An arginine on a strand of gamma-glutamylcyclotransferase from Bacillota offered a binder several things at once: a charged tip, a long side chain to lie against, and a backbone able to form hydrogen bonds. It belonged to the site addressed here by a 93-residue minibinder. All structures and outcomes below were computed, and none was measured.

Target sequence: MRYYFAYGSNMNLEQMARRCPDAEAVGRCVLKDYRLAFRGNRTGWGVASILPEPGKEVQGLLWKITPKCEKSLDFYEGYPNLYGKKEVTVRTKTGEQANVAVYQLH

Starting binder: QNKKNYVNVPAIDPKTKKTITVKMPKKAEGKVQQTLILKQYKALFEADDDKIKPRAYLDDKGNVLVKVEFIKDGKKKAVSAVLDAKTGKILKQ

Modelled complex:
Amino acid sequence: MRYYFAYGSNMNLEQMARRCPDAEAVGRCVLKDYRLAFRGNRTGWGVASILPEPGKEVQGLLWKITPKCEKSLDFYEGYPNLYGKKEVTVRTKTGEQANVAVYQLH
Amino acid sequence: QNKKNYVNVPAIDPKTKKTITVKMPKKAEGKVQQTLILKQYKALFEADDDKIKPRAYLDDKGNVLVKVEFIKDGKKKAVSAVLDAKTGKILKQ
């Protein structure tokens, strides 16, 4: 099990249940010093990402995921080619959670 | 017609409550997705909890209604937008 921060389509609980049946929603959380951004790609899709920006924050959902869920998310996100993956610390209502996976466009 | 630039998007027919498929250009689908994500963000920030309900509907004019339902202060609330299915432009919010 590991933690995963969703700031885009995987904030949809029903969609996440289909993509990652074993995932458990922990709750709302905040990633500080980032902002939400949208980028186009060659296919014309608008895709969500995050960019470092002191003083800003991104709201989202914290998930507990299995290794199987992470493989599914890696495929959906096009990791490592489309999205990169890094670890961040997020703030929940009960405190900070470190070592949280997040996908970010290259 | 360039078929590679179109995608099938699930949406709810509000009259039947059944999911149907809307074929739209990839650029339009991308703008619908962006708009839905921004509405999800707004709903999540305002809601009492994390139980937001995002939906996409096809209206009777062939436009897409994105809607995110949530609870705020114990009351049912929603944020929404209507988008042109051909262009993805916001027509109403």

The binder's first helix laid Q34, I37 and L38 against target F38, Y41 against target Q59, and L44 against the arginine, R28. A loop continued past R28 into a strand, where binder R55 formed a salt bridge with target E14. Each step made replacements in the parent sequence, the best design up to that point.

## Step 1: Position 45

With F45K in the first helix, the binder was predicted to be about on par with the parent sequence. Lysine rested against target Q59 as phenylalanine had, suggesting that this contact needed no aromatic ring. The parent kept F45.

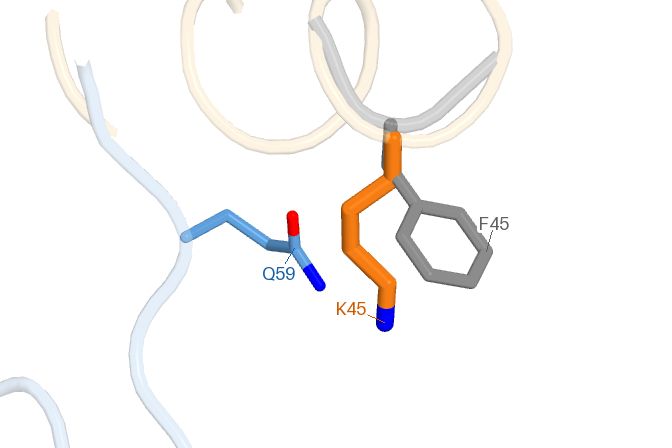
F45K beside target Q59, with the old side chain in gray, the new in orange and the target in blue. Here and below, any dashes link polar atoms that lie close in one sampled model; the text follows the consensus of the predictions, so the two can differ.

## Step 2: Along the helix

The K26H, Q33A, L38F, F45M variant's predicted affinity decreased. In the parent, K26 and Q33 only grazed the target, while L38 and F45 met target F38 and Q59. The variant could not be placed reliably, leaving the cause unknown, and was dropped.

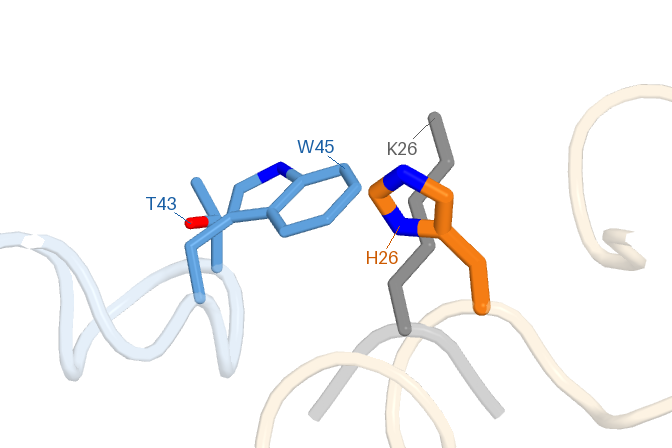
K26H with target T43 and W45.

## Step 3: Helix and strand

Set against the parent sequence, the Y41Q, F45M, K53Y, P54A variant showed superior modelled binding. Binder Y41 had hydrogen-bonded to the backbone of target E57 and Q59. The slimmer, more flexible Q41 bonded to the backbone of target Y7 and Q59 and also touched M11 and L36. Binder M45 stayed against Q59.

On the strand, Y53 reached target L13 and E14, where lysine had made no lasting contact. A54 added a backbone hydrogen bond to target N12, plausibly because alanine has the amide hydrogen that proline lacks. Neighbouring binder I52 gained contact with target M11 and a backbone pairing with L13. No single replacement could be credited, and all four were carried forward.

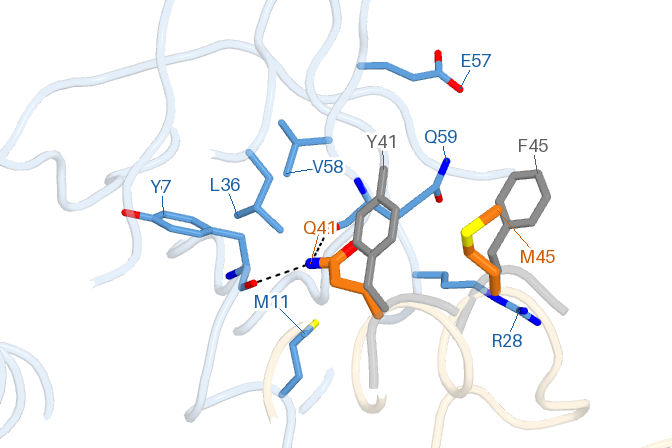
Y41Q and F45M with target Y7, M11, L36, E57 and Q59.

## Step 4: Helix, loop and strand

With K31H, L44P, K51R and R55K, binding was expected to be far poorer. Parent L44 had lain against target R28 and G60, its backbone bonded to R28. Proline may have distorted the helix there, but no dependable complex was obtained to separate this from the other changes. The parent stood.

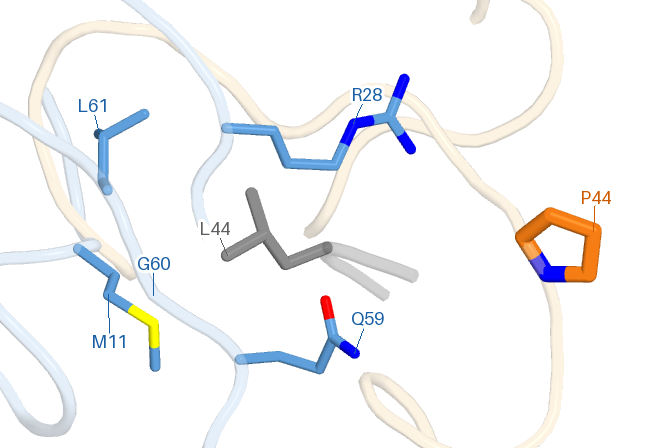
L44P laid onto the parent's pose, near target R28, G60 and L61.

## Step 5: Position 29

The model suggested that E29Y left affinity higher than before. Neither residue at this helix position held a contact with the target. Elsewhere, binder D50 gained a salt bridge to target K93 and binder Y53 left E14, so the contacts gave no direct explanation. Y29 joined the parent sequence.

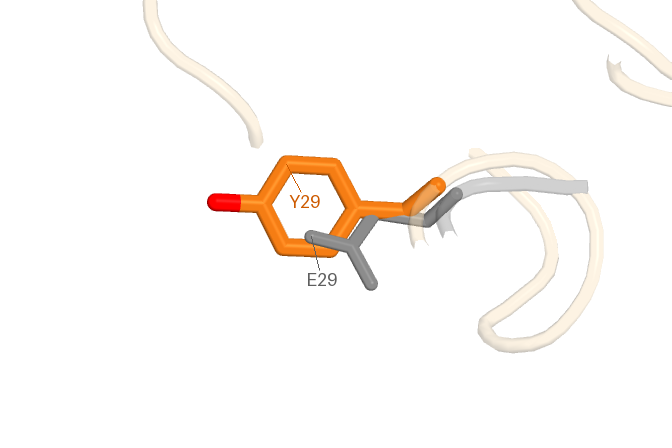
E29Y, with no target residue close enough to draw.

## Step 6: Position 58

L58Y was predicted to make a far poorer binder and was discarded. This strand position had no stable target contact in either form. Binder M45 and D50 lost their hydrogen bonds to target R28, and the bridge to K93 disappeared, suggesting an indirect effect through the binder's fold.

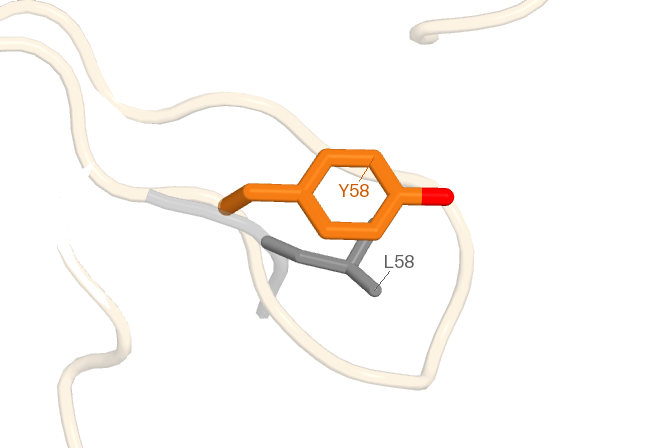
L58Y, with no target residue within drawing range.

## Step 7: Three lysines and an isoleucine

Computed affinity decreased for the Q34K, M45K, D50I, N63K variant. In the loop, I50 touched target L13, G27 and L61 but gave up aspartate's bonds to K93 and the R28 backbone. Binder K34 still met target F38, K45 lacked methionine's backbone bond to R28, and K63 stayed clear. The lost polar contacts may have outweighed the new packing. Nothing was retained.

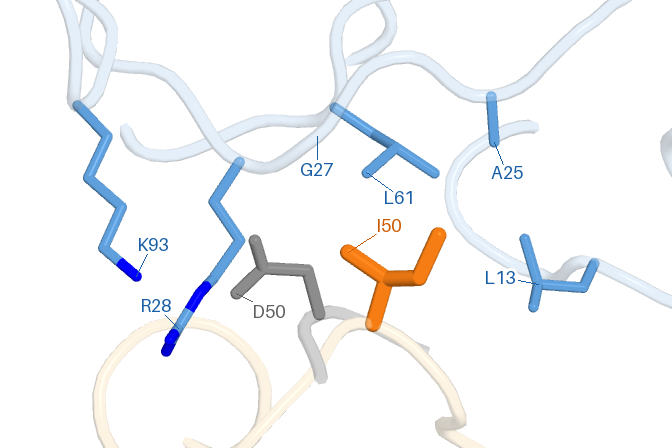
D50I among target L13, G27, R28, L61 and K93.

## Step 8: Positions 34 and 50

Compared with the parent sequence, the Q34A, D50V variant was far inferior in predicted binding and was set aside. Binder A34 still touched target F38. V50 lay against target G27 and L61 but, like isoleucine, had no polar side chain to offer R28. Binder I52 also lost its backbone pairing with L13, hinting at a displaced loop.

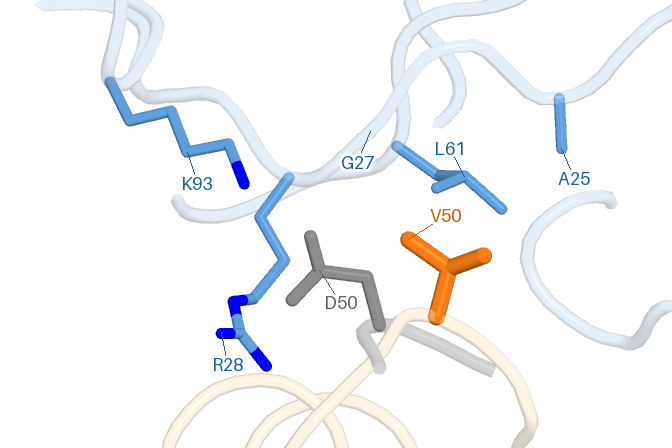
D50V with target G27, R28, L61 and K93.

## Step 9: Positions 40 and 55

Once Q40L and R55N were made, binding was expected to be poorer. Binder position 40 exchanged a hydrogen bond to the target G8 backbone for contact with N12. The short, neutral N55 could not keep the salt bridge to target E14, and binder D50 lost its hold on R28. Any of these might have contributed, and the parent was kept.

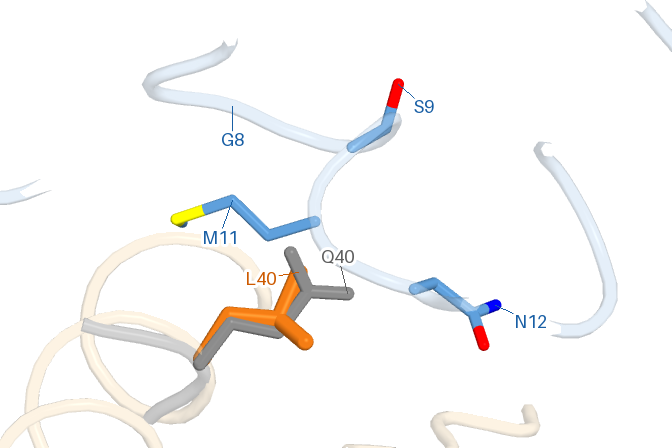
Q40L beside target G8, S9, M11 and N12.

## Step 10: Four nonpolar residues

The model put affinity far lower after K27P, I37V, K51F and R55M. Binder P27 lost lysine's contact with target T43, while V37 kept target F38 but traded G8 for L36. Binder F51 stayed on target L13, and uncharged M55 scarcely reached E14. A helical proline and a missing salt bridge were both plausible causes. None was carried forward.

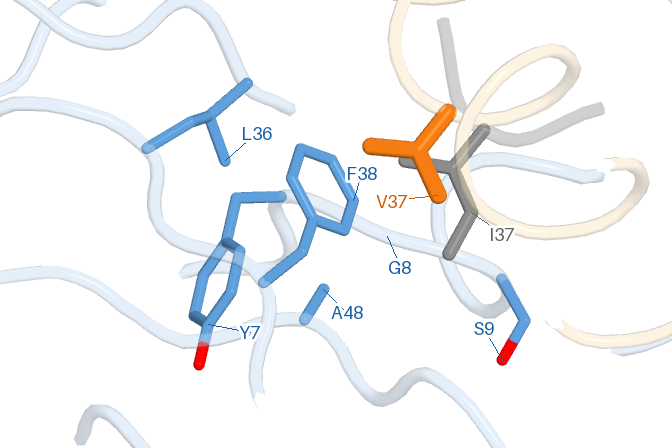
I37V with target G8, L36 and F38.

## Step 11: Positions 44 and 45

L44V with M45L gave a far poorer predicted binder, leaving the parent unchanged. Binder V44 held target R28 but no longer reached G60 or L61, and L45 kept Q59 without the backbone bond to R28. Valine, shorter than leucine and less suited to helices, probably filled this space less well, although its effect was not isolated.

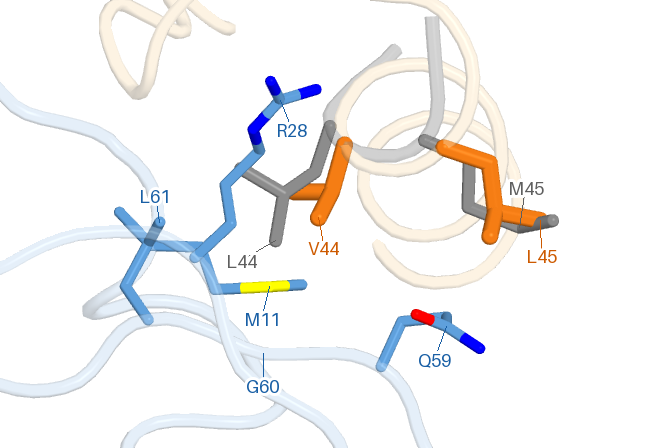
L44V and M45L with target R28, Q59, G60 and L61.

## Step 12: Four polar residues

The G30S, L38H, L44Q, D50E variant's predicted affinity fell sharply, and it was dropped. Polar groups replaced the leucines that had covered target F38 and L61, possibly weakening hydrophobic packing. Without a trustworthy pose, the new contacts remained unknown.

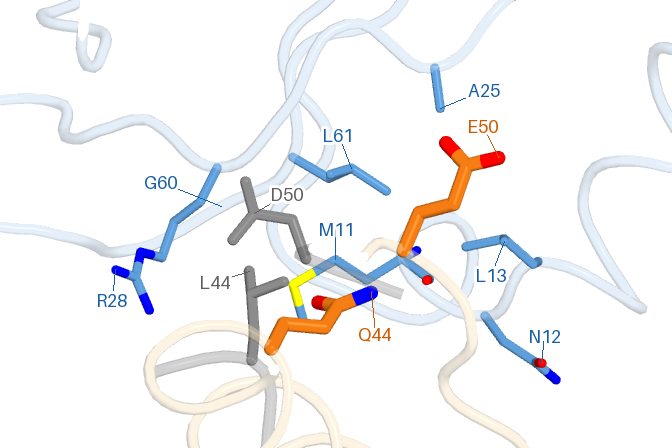
L44Q and D50E laid onto the parent's pose, near target L13, R28, G60 and L61.

## Step 13: Position 35

Against the parent sequence, T35N proved inferior in modelled binding and was not kept. Neither side chain engaged the target steadily. Binder Q40, M45 and D50 lost polar contacts with target G8, R28 and K93, respectively, but nothing at position 35 explained why.

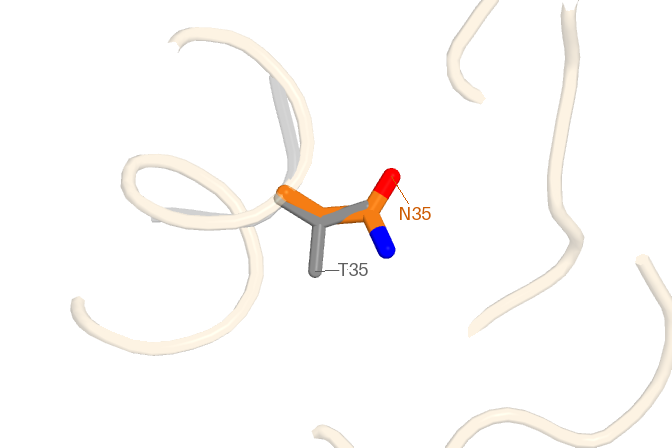
T35N, with no target residue near enough to show.

## Step 14: Positions 33 and 50

With Q33R and D50S, binding was expected to be better. Binder Q33 had only brushed target G46, whereas the longer R33 lay against G46 and V47 and hydrogen-bonded to T43. Binder S50 preserved aspartate's packing and its bond to the target R28 backbone, and added a hydrogen bond to that arginine.

The bridge to target K93 and the bonds from binder Q40 to G8 and M45 to R28 disappeared, so none seemed essential. Both replacements entered the parent sequence, their separate contributions unresolved.

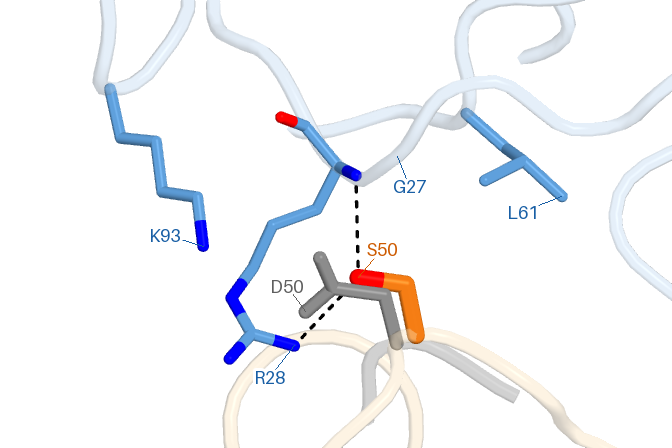
D50S with target G27, R28, L61 and K93.

## Step 15: Positions 41, 45, 50 and 53

The model suggested that Q41Y, M45K, S50D and Y53K left affinity far lower. Binder Y41 matched glutamine's contacts, but K45 hardly met target Q59, D50 touched only G27, and K53 shifted from L13 to E14. Aspartate had bonded to target R28 in earlier designs, so its behaviour apparently depended on the surrounding sequence. The parent stood.

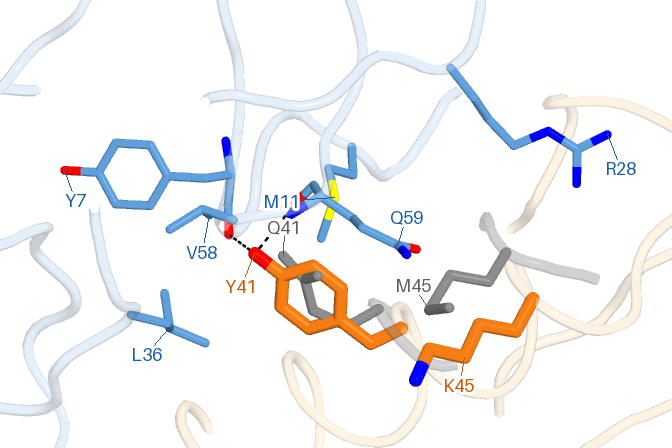
Q41Y and M45K with target Y7, M11, L36 and Q59.

## Step 16: Positions 38, 40, 44 and 52

With L38K, Q40F, L44V and I52T, the binder was predicted to be far poorer and was discarded. No reliable pose emerged. A charge beside target F38 and smaller side chains facing target L61 and M11 may have eroded the parent's nonpolar contacts.

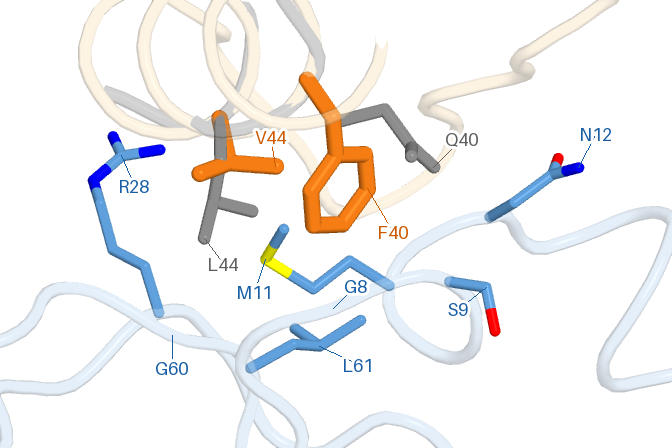
L44V and Q40F laid onto the parent's pose, near target G8, M11, N12, R28 and L61.

## Step 17: Positions 38, 41, 44 and 54

Computed affinity dropped steeply for the L38E, Q41K, L44I, A54E variant, which was also discarded. Charges replaced neutral residues facing target F38, Q59 and N12, and burying them could have been costly. The complex was too uncertain to confirm this or to judge isoleucine separately.

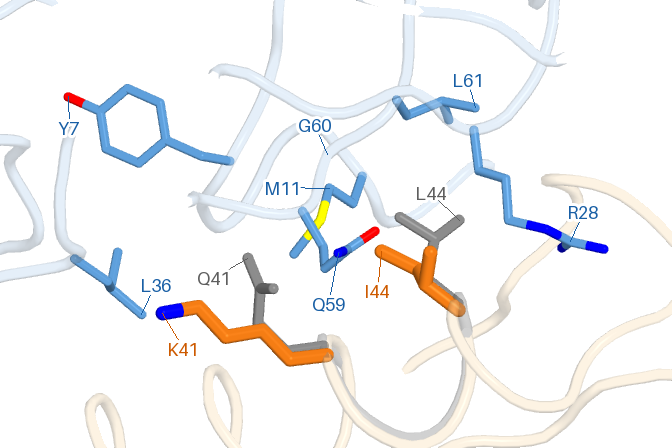
Q41K and L44I laid onto the parent's pose, near target Y7, R28, Q59 and L61.

## The resulting design

The best design came from step 14. It carried E29Y, Q33R, Y41Q, F45M, D50S, K53Y and P54A, and was predicted to bind far better than the start, through a confidently modelled interface.

Final binder: QNKKNYVNVPAIDPKTKKTITVKMPKKAYGKVRQTLILKQQKALMEADDSKIYARAYLDDKGNVLVKVEFIKDGKKKAVSAVLDAKTGKILKQ

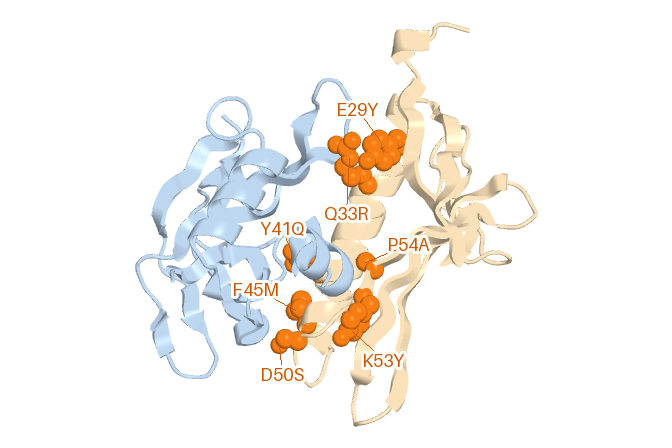
The final complex, with the target in pale blue, the binder in pale orange and side chains that differ from the start as orange spheres.

The predictions favored a binder helix with nonpolar I37 and L38 against target F38, and leucine at 44 spanning target R28, G60 and L61. Alongside these, they favored Q41 bonding to the target backbone and a long R33 reaching target T43. Beyond the helix, they favored a small polar residue at 50 bonding to target R28, I52 and A54 making backbone bonds to target L13 and N12, Y53 against L13, and positively charged R55 opposite E14.

They disfavored variants with polar or charged residues at binder position 38, departures from L44 or R55, or branched nonpolar residues at 50, although these lessons came from grouped replacements. Single replacements favored Y29 and argued against N35 and Y58, so positions without steady target contacts also needed care.